# A helical minibinder against an arginine-rich face of a DNA-binding protein

One arginine stood out on the target, a DNA-binding protein. It projected from a strand into the first helix of a 94-residue minibinder, where the starting design surrounded it with a valine, a tryptophan, an aspartate and a glutamate. All structures and binding changes described here were computed by a model that evaluates predicted interfaces, and none was measured.

Target sequence: MTKAELVTAIAEKAGLNKAQAKDALEAFIESVTESLKTGQEVRLVGFGSFVPVNRAAGTARNPRTGETVSRPASKTARFRVGEGLKGSLN

Starting binder: SRQERLYYVIVEAWDILEDLVDMAADGEEVDVSEHIEFFRENGISEEDIERLRSALEAIRAGRAASPERVEEELMDLFSAAVYRHIDEEEAAAQ

Co-folded model of the target and the binder:
Amino acid sequence: MTKAELVTAIAEKAGLNKAQAKDALEAFIESVTESLKTGQEVRLVGFGSFVPVNRAAGTARNPRTGETVSRPASKTARFRVGEGLKGSLN
Amino acid sequence: SRQERLYYVIVEAWDILEDLVDMAADGEEVDVSEHIEFFRENGISEEDIERLRSALEAIRAGRAASPERVEEELMDLFSAAVYRHIDEEEAAAQ
């Protein structure tokens, strides 16, 4: 399912025109992005959570030779499935 | 180059391990199957993969006192395997 297909589905389910549904979806994406940037989850009870993930800088060492590879610090995110969604899928 | 391959493979394995440990620590069911081909291609043994599965199960069940220490131990194990694999692969390519 593409973004455009999702916009169409939202419009139909919510009784919106496609322009309104597109604006709502884009606002949702922007709001989730802003929350994750500040290290805060977006919790959708009954569905799941968007969880911020911080990867610390560090090194991975070859225990035999002492050779290292360095990883820079970075940020990403993951989706944690809630109980309601898990029940609906099964 | 050897160094570019090491960087890519080691950092990717580290990112994967950290994500899996975090998910298990949150009580999520963790499925390693999407990563198995990457692990096998880069010298991580079936024994090491089974150790990963067992560790993740223990973390999820609350039996591991320190998920961070478990992650560090797994990363040491996986990095050693990757270093060996890449060196052996390059020696065989001569």

That arginine was the target's R71, and its binder partners were V11, W14, D15 and E18. The far end of the same helix and the following loop faced target R78 and R80, while helix 4 lay against the target's A60 to V69 segment. Each candidate was made from the best design so far, the parent, and compared with it.

## The acidic loop after helix 1

E29->Q was predicted to bind about as well as the parent and was not kept. The glutamate had formed a salt bridge with target K86, whereas the neutral glutamine found no lasting partner. Exposed ion pairs compete with water, which may be why this one counted for little.

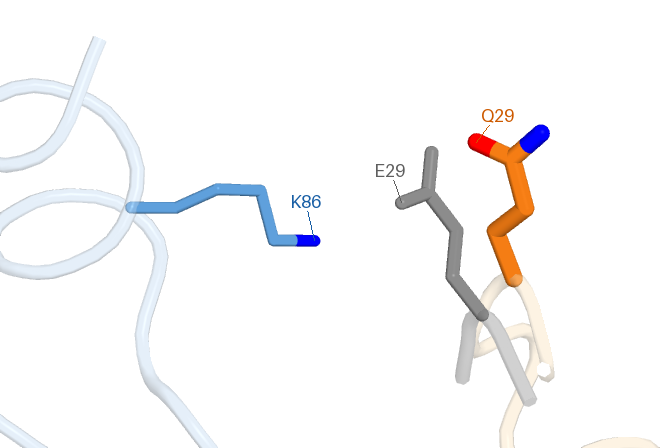
E29->Q beside target K86, with the old side chain in gray, the new one in orange and the target in blue. In every panel, a dashed line is a polar contact in that particular model; only those that persist from model to model count as bonds in the text.

Next door, E28->Q was predicted to be tolerated, with no gain, so the parent stayed. Glutamine gave up the salt bridge to target R78 but still rested against R80. Being similar in shape to glutamate, it probably preserved enough of the fit to make the charge dispensable.

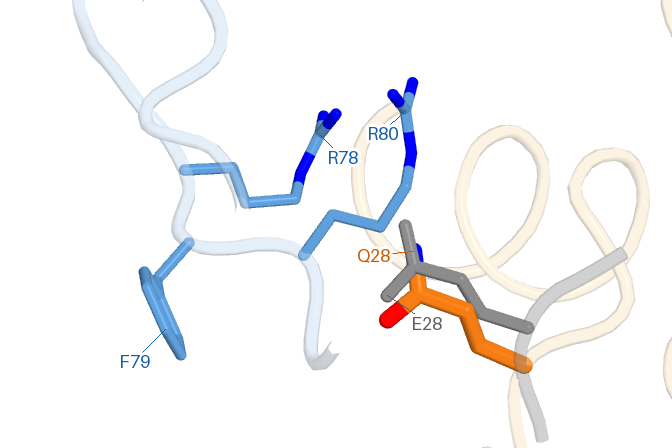
E28->Q with target R78, F79 and R80.

## Around the target's E67

Y8->E/Y83->F left predicted affinity essentially unchanged and was not carried forward. Binder position 8, in helix 1, had no persistent target contact in either form. In helix 4, Y83 had hydrogen-bonded to the backbone of target A60, E67 and V69 while leaning on N62 and E67. Phenylalanine, lacking the hydroxyl, lost those bonds but lay against R61, N62, E67 and V69. Broader ring contact may have made up the difference.

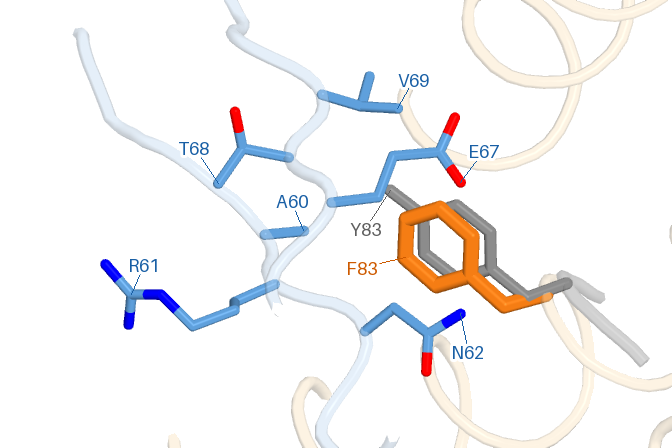
Y83->F among target A60, R61, N62, E67, T68 and V69.

R2->H was predicted to bind worse. At the start of helix 1, the arginine had made a salt bridge with target E67. Histidine is shorter and mostly uncharged, so it was plausibly a poor replacement, but the complex could not be modelled reliably enough to show its contacts.

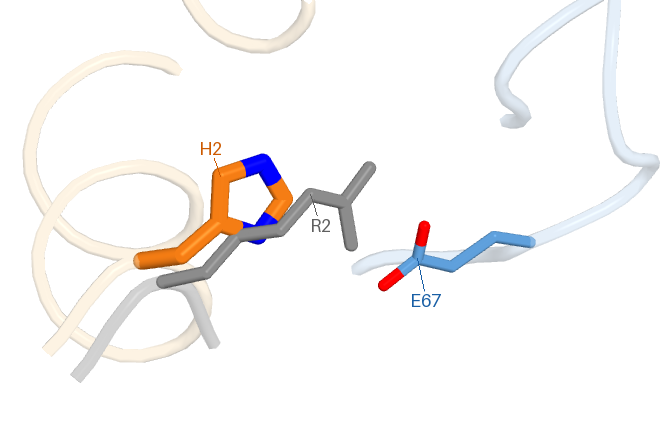
R2->H near target E67.

## Helix 1 along the target's arginines

E18->Q was predicted to bind better and became the parent. The glutamate, midway along helix 1, had paired with target R71. Glutamine held R71 through a hydrogen bond instead, and it also bonded to R55 and the backbone of N54 while lying against R55. An amide can donate hydrogen bonds as well as accept them, whereas a carboxylate only accepts. That versatility seems to have outweighed the lost charge, even among arginines.

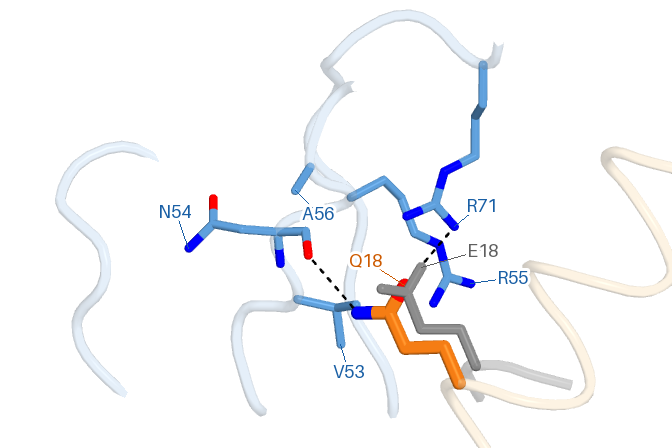
E18->Q with target N54, R55 and R71 and their neighbours.

Predicted affinity was higher with D26->E/M75->V, and both substitutions joined Q18 in the parent. At the end of helix 1, E26 bridged target R78 and R80 just as aspartate had. In helix 4, V75 only grazed target A60, like the methionine before it. Elsewhere, binder D15 gained a backbone hydrogen bond with target R55. The longer acid may have reached its arginines more comfortably, but the contacts did not settle which substitution helped.

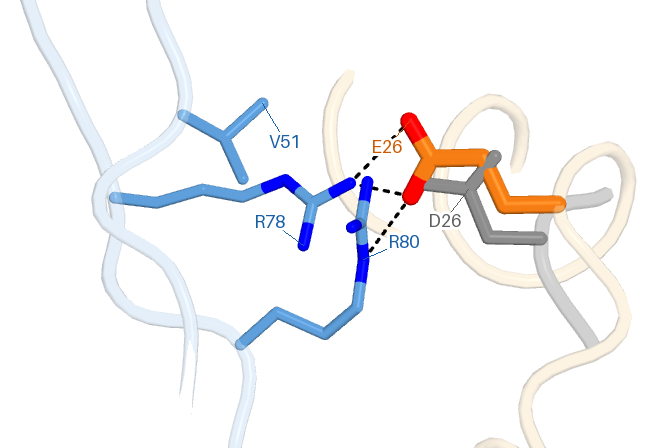
D26->E with target V51, R78 and R80.

W14->R/Q18->E was predicted to be severely damaging, and no dependable structure emerged. In the parent, the tryptophan had covered target G58, T59, A60 and R71. Arginine replaced that broad ring with a flexible, positive side chain in a position facing R71, while E18 undid the amide that had engaged N54 and R55. Since the starting design had been modelled with E18 in place, losing the tryptophan probably contributed, though it was not tested alone.

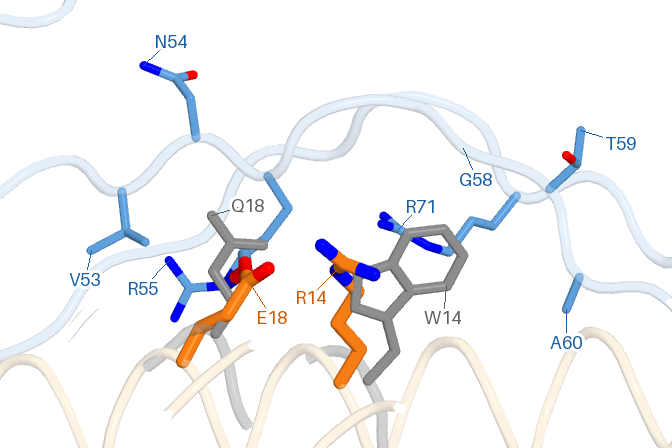
W14->R/Q18->E with target N54, R55, G58, T59, A60 and R71.

The candidate L6->K/Y7->N/D15->L/D22->A was predicted to bind far worse. All four positions lay in helix 1. L6 had only brushed target E67 and V69, and D22 had brushed R78, but Y7 had rested on P72, and D15 had formed salt bridges with R55 and R71. Leucine cannot make such ion pairs, which made it a natural suspect. With no trustworthy placement of the binder, however, the blame could not be apportioned.

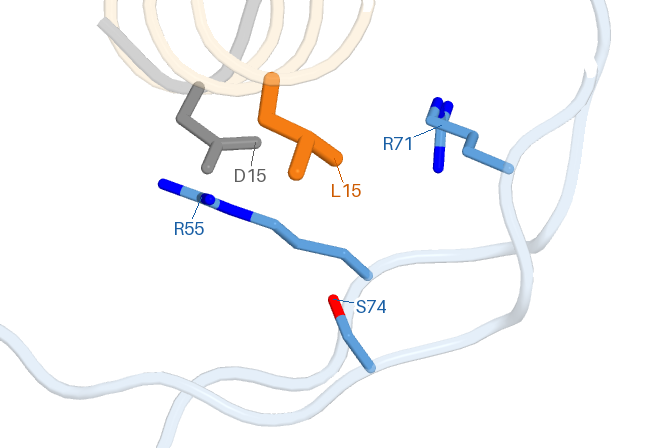
D15->L with target R55, R71 and S74.

D15->N/M23->R/E26->S/E28->Q was expected to hurt binding. N15 still touched target R55 and hydrogen-bonded to R71, but its salt bridges were gone. R23 put a positive charge near target R78, which methionine had merely skimmed. S26 lost hold of R78 and R80, and Q28 lay against R80 without the former ion pairs. Together these substitutions made the binder more positive opposite a positive surface, the likely reason for the setback.

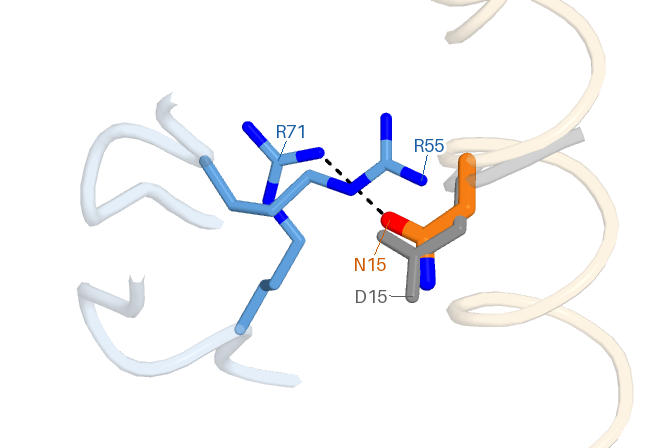
D15->N with target R55 and R71.

With D15->Y alone, predicted affinity was much lower. The ring lay against target R55 and R71, but the aspartate's salt bridges and backbone hydrogen bond disappeared. Binder Y7 also came off target P72, and Q18 no longer rested on R55. The position apparently suited a small acid, and a bulky replacement seemed to unsettle other parts of the helix.

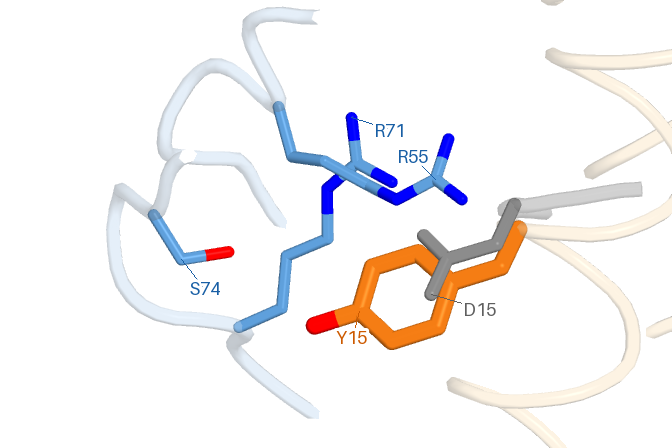
D15->Y beside target R55, R71 and S74.

## The nonpolar contacts around A60 and R71 of the target

W14->L/Y83->F was predicted to bind much worse. Leucine retained target A60 and R71 but did not reach G58 or T59. F83 again exchanged backbone hydrogen bonds for wider ring contact. Binder L6 picked up target V69, but Y7 left P72, and D15 and Q18 lost hydrogen bonds to R55. Because F83 had appeared in a neutral candidate earlier, the smaller side chain at 14 was the likelier cause.

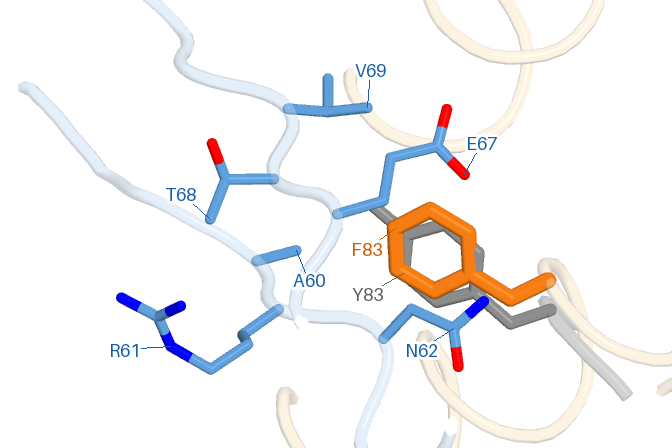
Y83->F with target A60 to N62 and E67 to V69.

V11->N was expected to hurt badly. The valine, in helix 1, had sat against target R71. Asparagine kept that contact and even added a hydrogen bond to the backbone of target S70. Yet binder Y7 lost target P72, Y83 lost R61, and D15 lost its backbone bond with R55. A compact nonpolar side chain may have seated the binder in a way that a new polar contact could not replace.

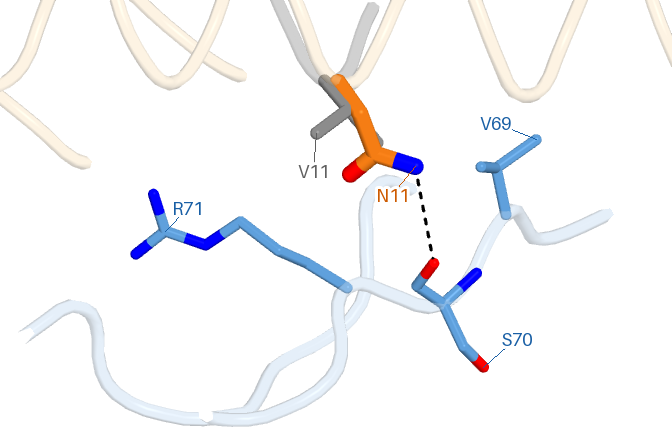
V11->N with target V69, S70 and R71.

## The rim and the surfaces beyond it

R2->H/E28->D/A80->L/D87->V was predicted to be highly damaging, and the binder's placement was too uncertain to interpret. In the parent, R2 had paired with target E67, and E28 with target R78 and R80. On helix 4, binder A80 had fitted against target P63, and D87 had paired with R64. H2 had already been unfavourable alone. A shorter loop acid, crowding at the proline or the missing charge at 87 could each have added to the loss.

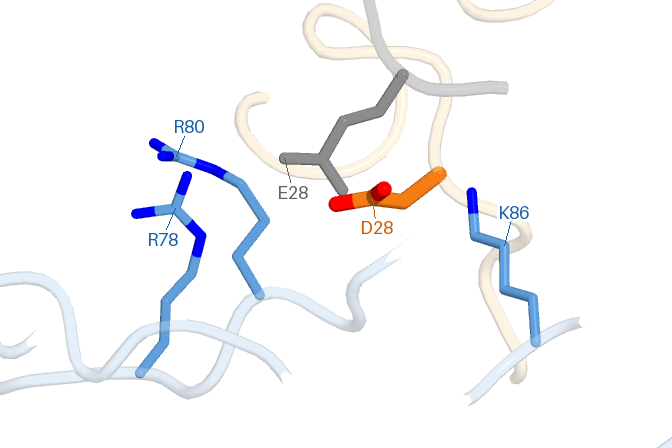
E28->D with target R78, R80 and K86.

E46->D made no appreciable difference to predicted binding, and the parent was retained. Neither acid at this helix 3 position engaged the target consistently. The backbone hydrogen bond between binder D15 and target R55 vanished here too, suggesting that its loss alone did not explain the earlier setbacks.

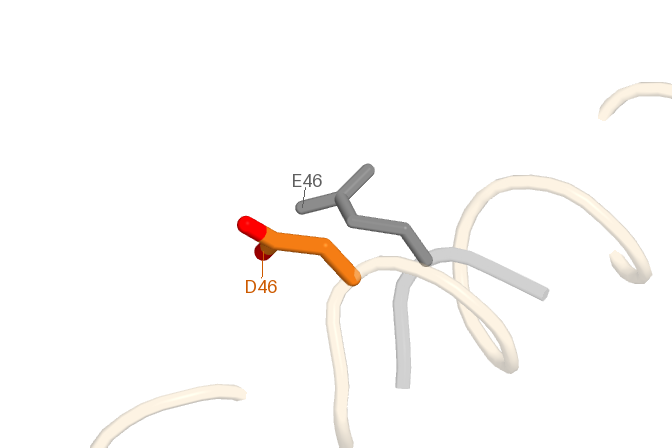
E46->D, with no target residue near enough to be drawn.

Y8->E/E68->R/A81->S/Y83->F was predicted to be advantageous, and all four substitutions were carried forward. Binder position 8 and the helix 4 positions 68 and 81 had no stable target contact before or after. F83 surrendered the tyrosine's bonds to the backbone of target A60 and V69, and lay against R61, N62, E67, T68 and V69. Meanwhile, D15 lost its backbone bond with target R55, and E28 its salt bridge with R80. These contacts did not readily explain the gain, especially as Y8->E/Y83->F had been neutral in an earlier parent, so the credit belonged to the combination.

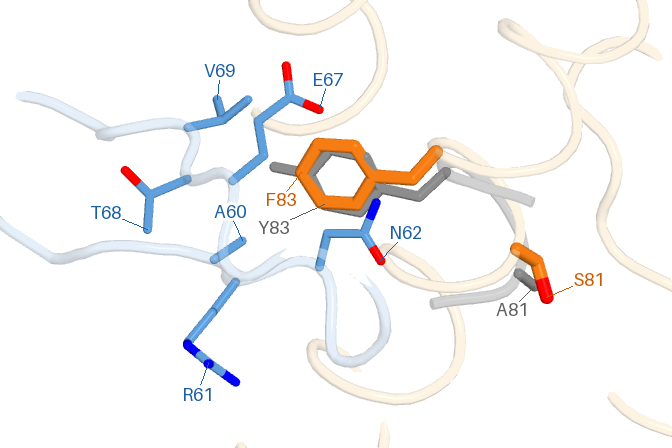
A81->S/Y83->F with target A60, R61, N62, E67, T68 and V69.

V9->A was predicted to bind much like its parent and was not adopted. Although it lay in helix 1, position 9 made no sustained contact with the target as either residue, which probably explained the tolerance. Binder F83 gained a contact with target A60, without evident benefit.

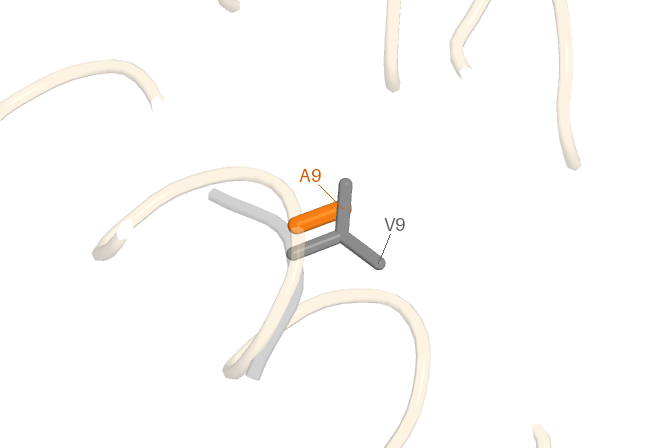
V9->A, which had no target residue within drawing range.

## The whole interface

The best design carried Y8->E/E18->Q/D26->E/E68->R/M75->V/A81->S/Y83->F. It was predicted to bind far better than the starting design, and its interface was modelled with confidence.

Final binder: SRQERLYEVIVEAWDILQDLVDMAAEGEEVDVSEHIEFFRENGISEEDIERLRSALEAIRAGRAASPRRVEEELVDLFSASVFRHIDEEEAAAQ

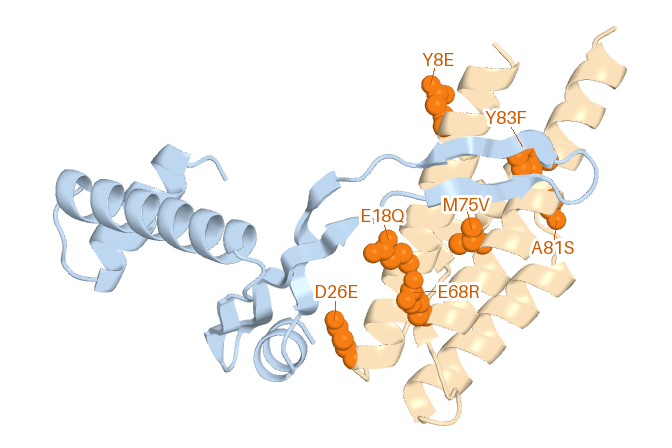
The final complex, with the target in pale blue, the binder in pale orange and the side chains that differ from the start as orange spheres.

The predictions favored a helix that met the target's R55 and R71 with both shape and charge. On the binder, that meant a compact nonpolar valine at 11, a small acid at 15 and a neutral amide at 18, each supported by a single substitution. A broad tryptophan at 14 also appeared important, though it was only changed alongside other positions. Around this core, Y7 and I10 covered target V69, Y7 also reached P72, and D19 paired with R55.

Farther out, the favored designs kept arginine at 2 opposite target E67 and an acid at 26, glutamate in the best of them, opposite R78 and R80. They held a small residue at binder position 80 against target P63 and an aromatic ring at 83, whose hydroxyl seemed optional. Either loop charge, at 28 or 29, could be spared singly. The predictions argued against asparagine at 11, a bulky residue at 15 and histidine at 2, and against combinations that replaced the tryptophan or stripped away several acids while adding positive charge beside the target's arginines.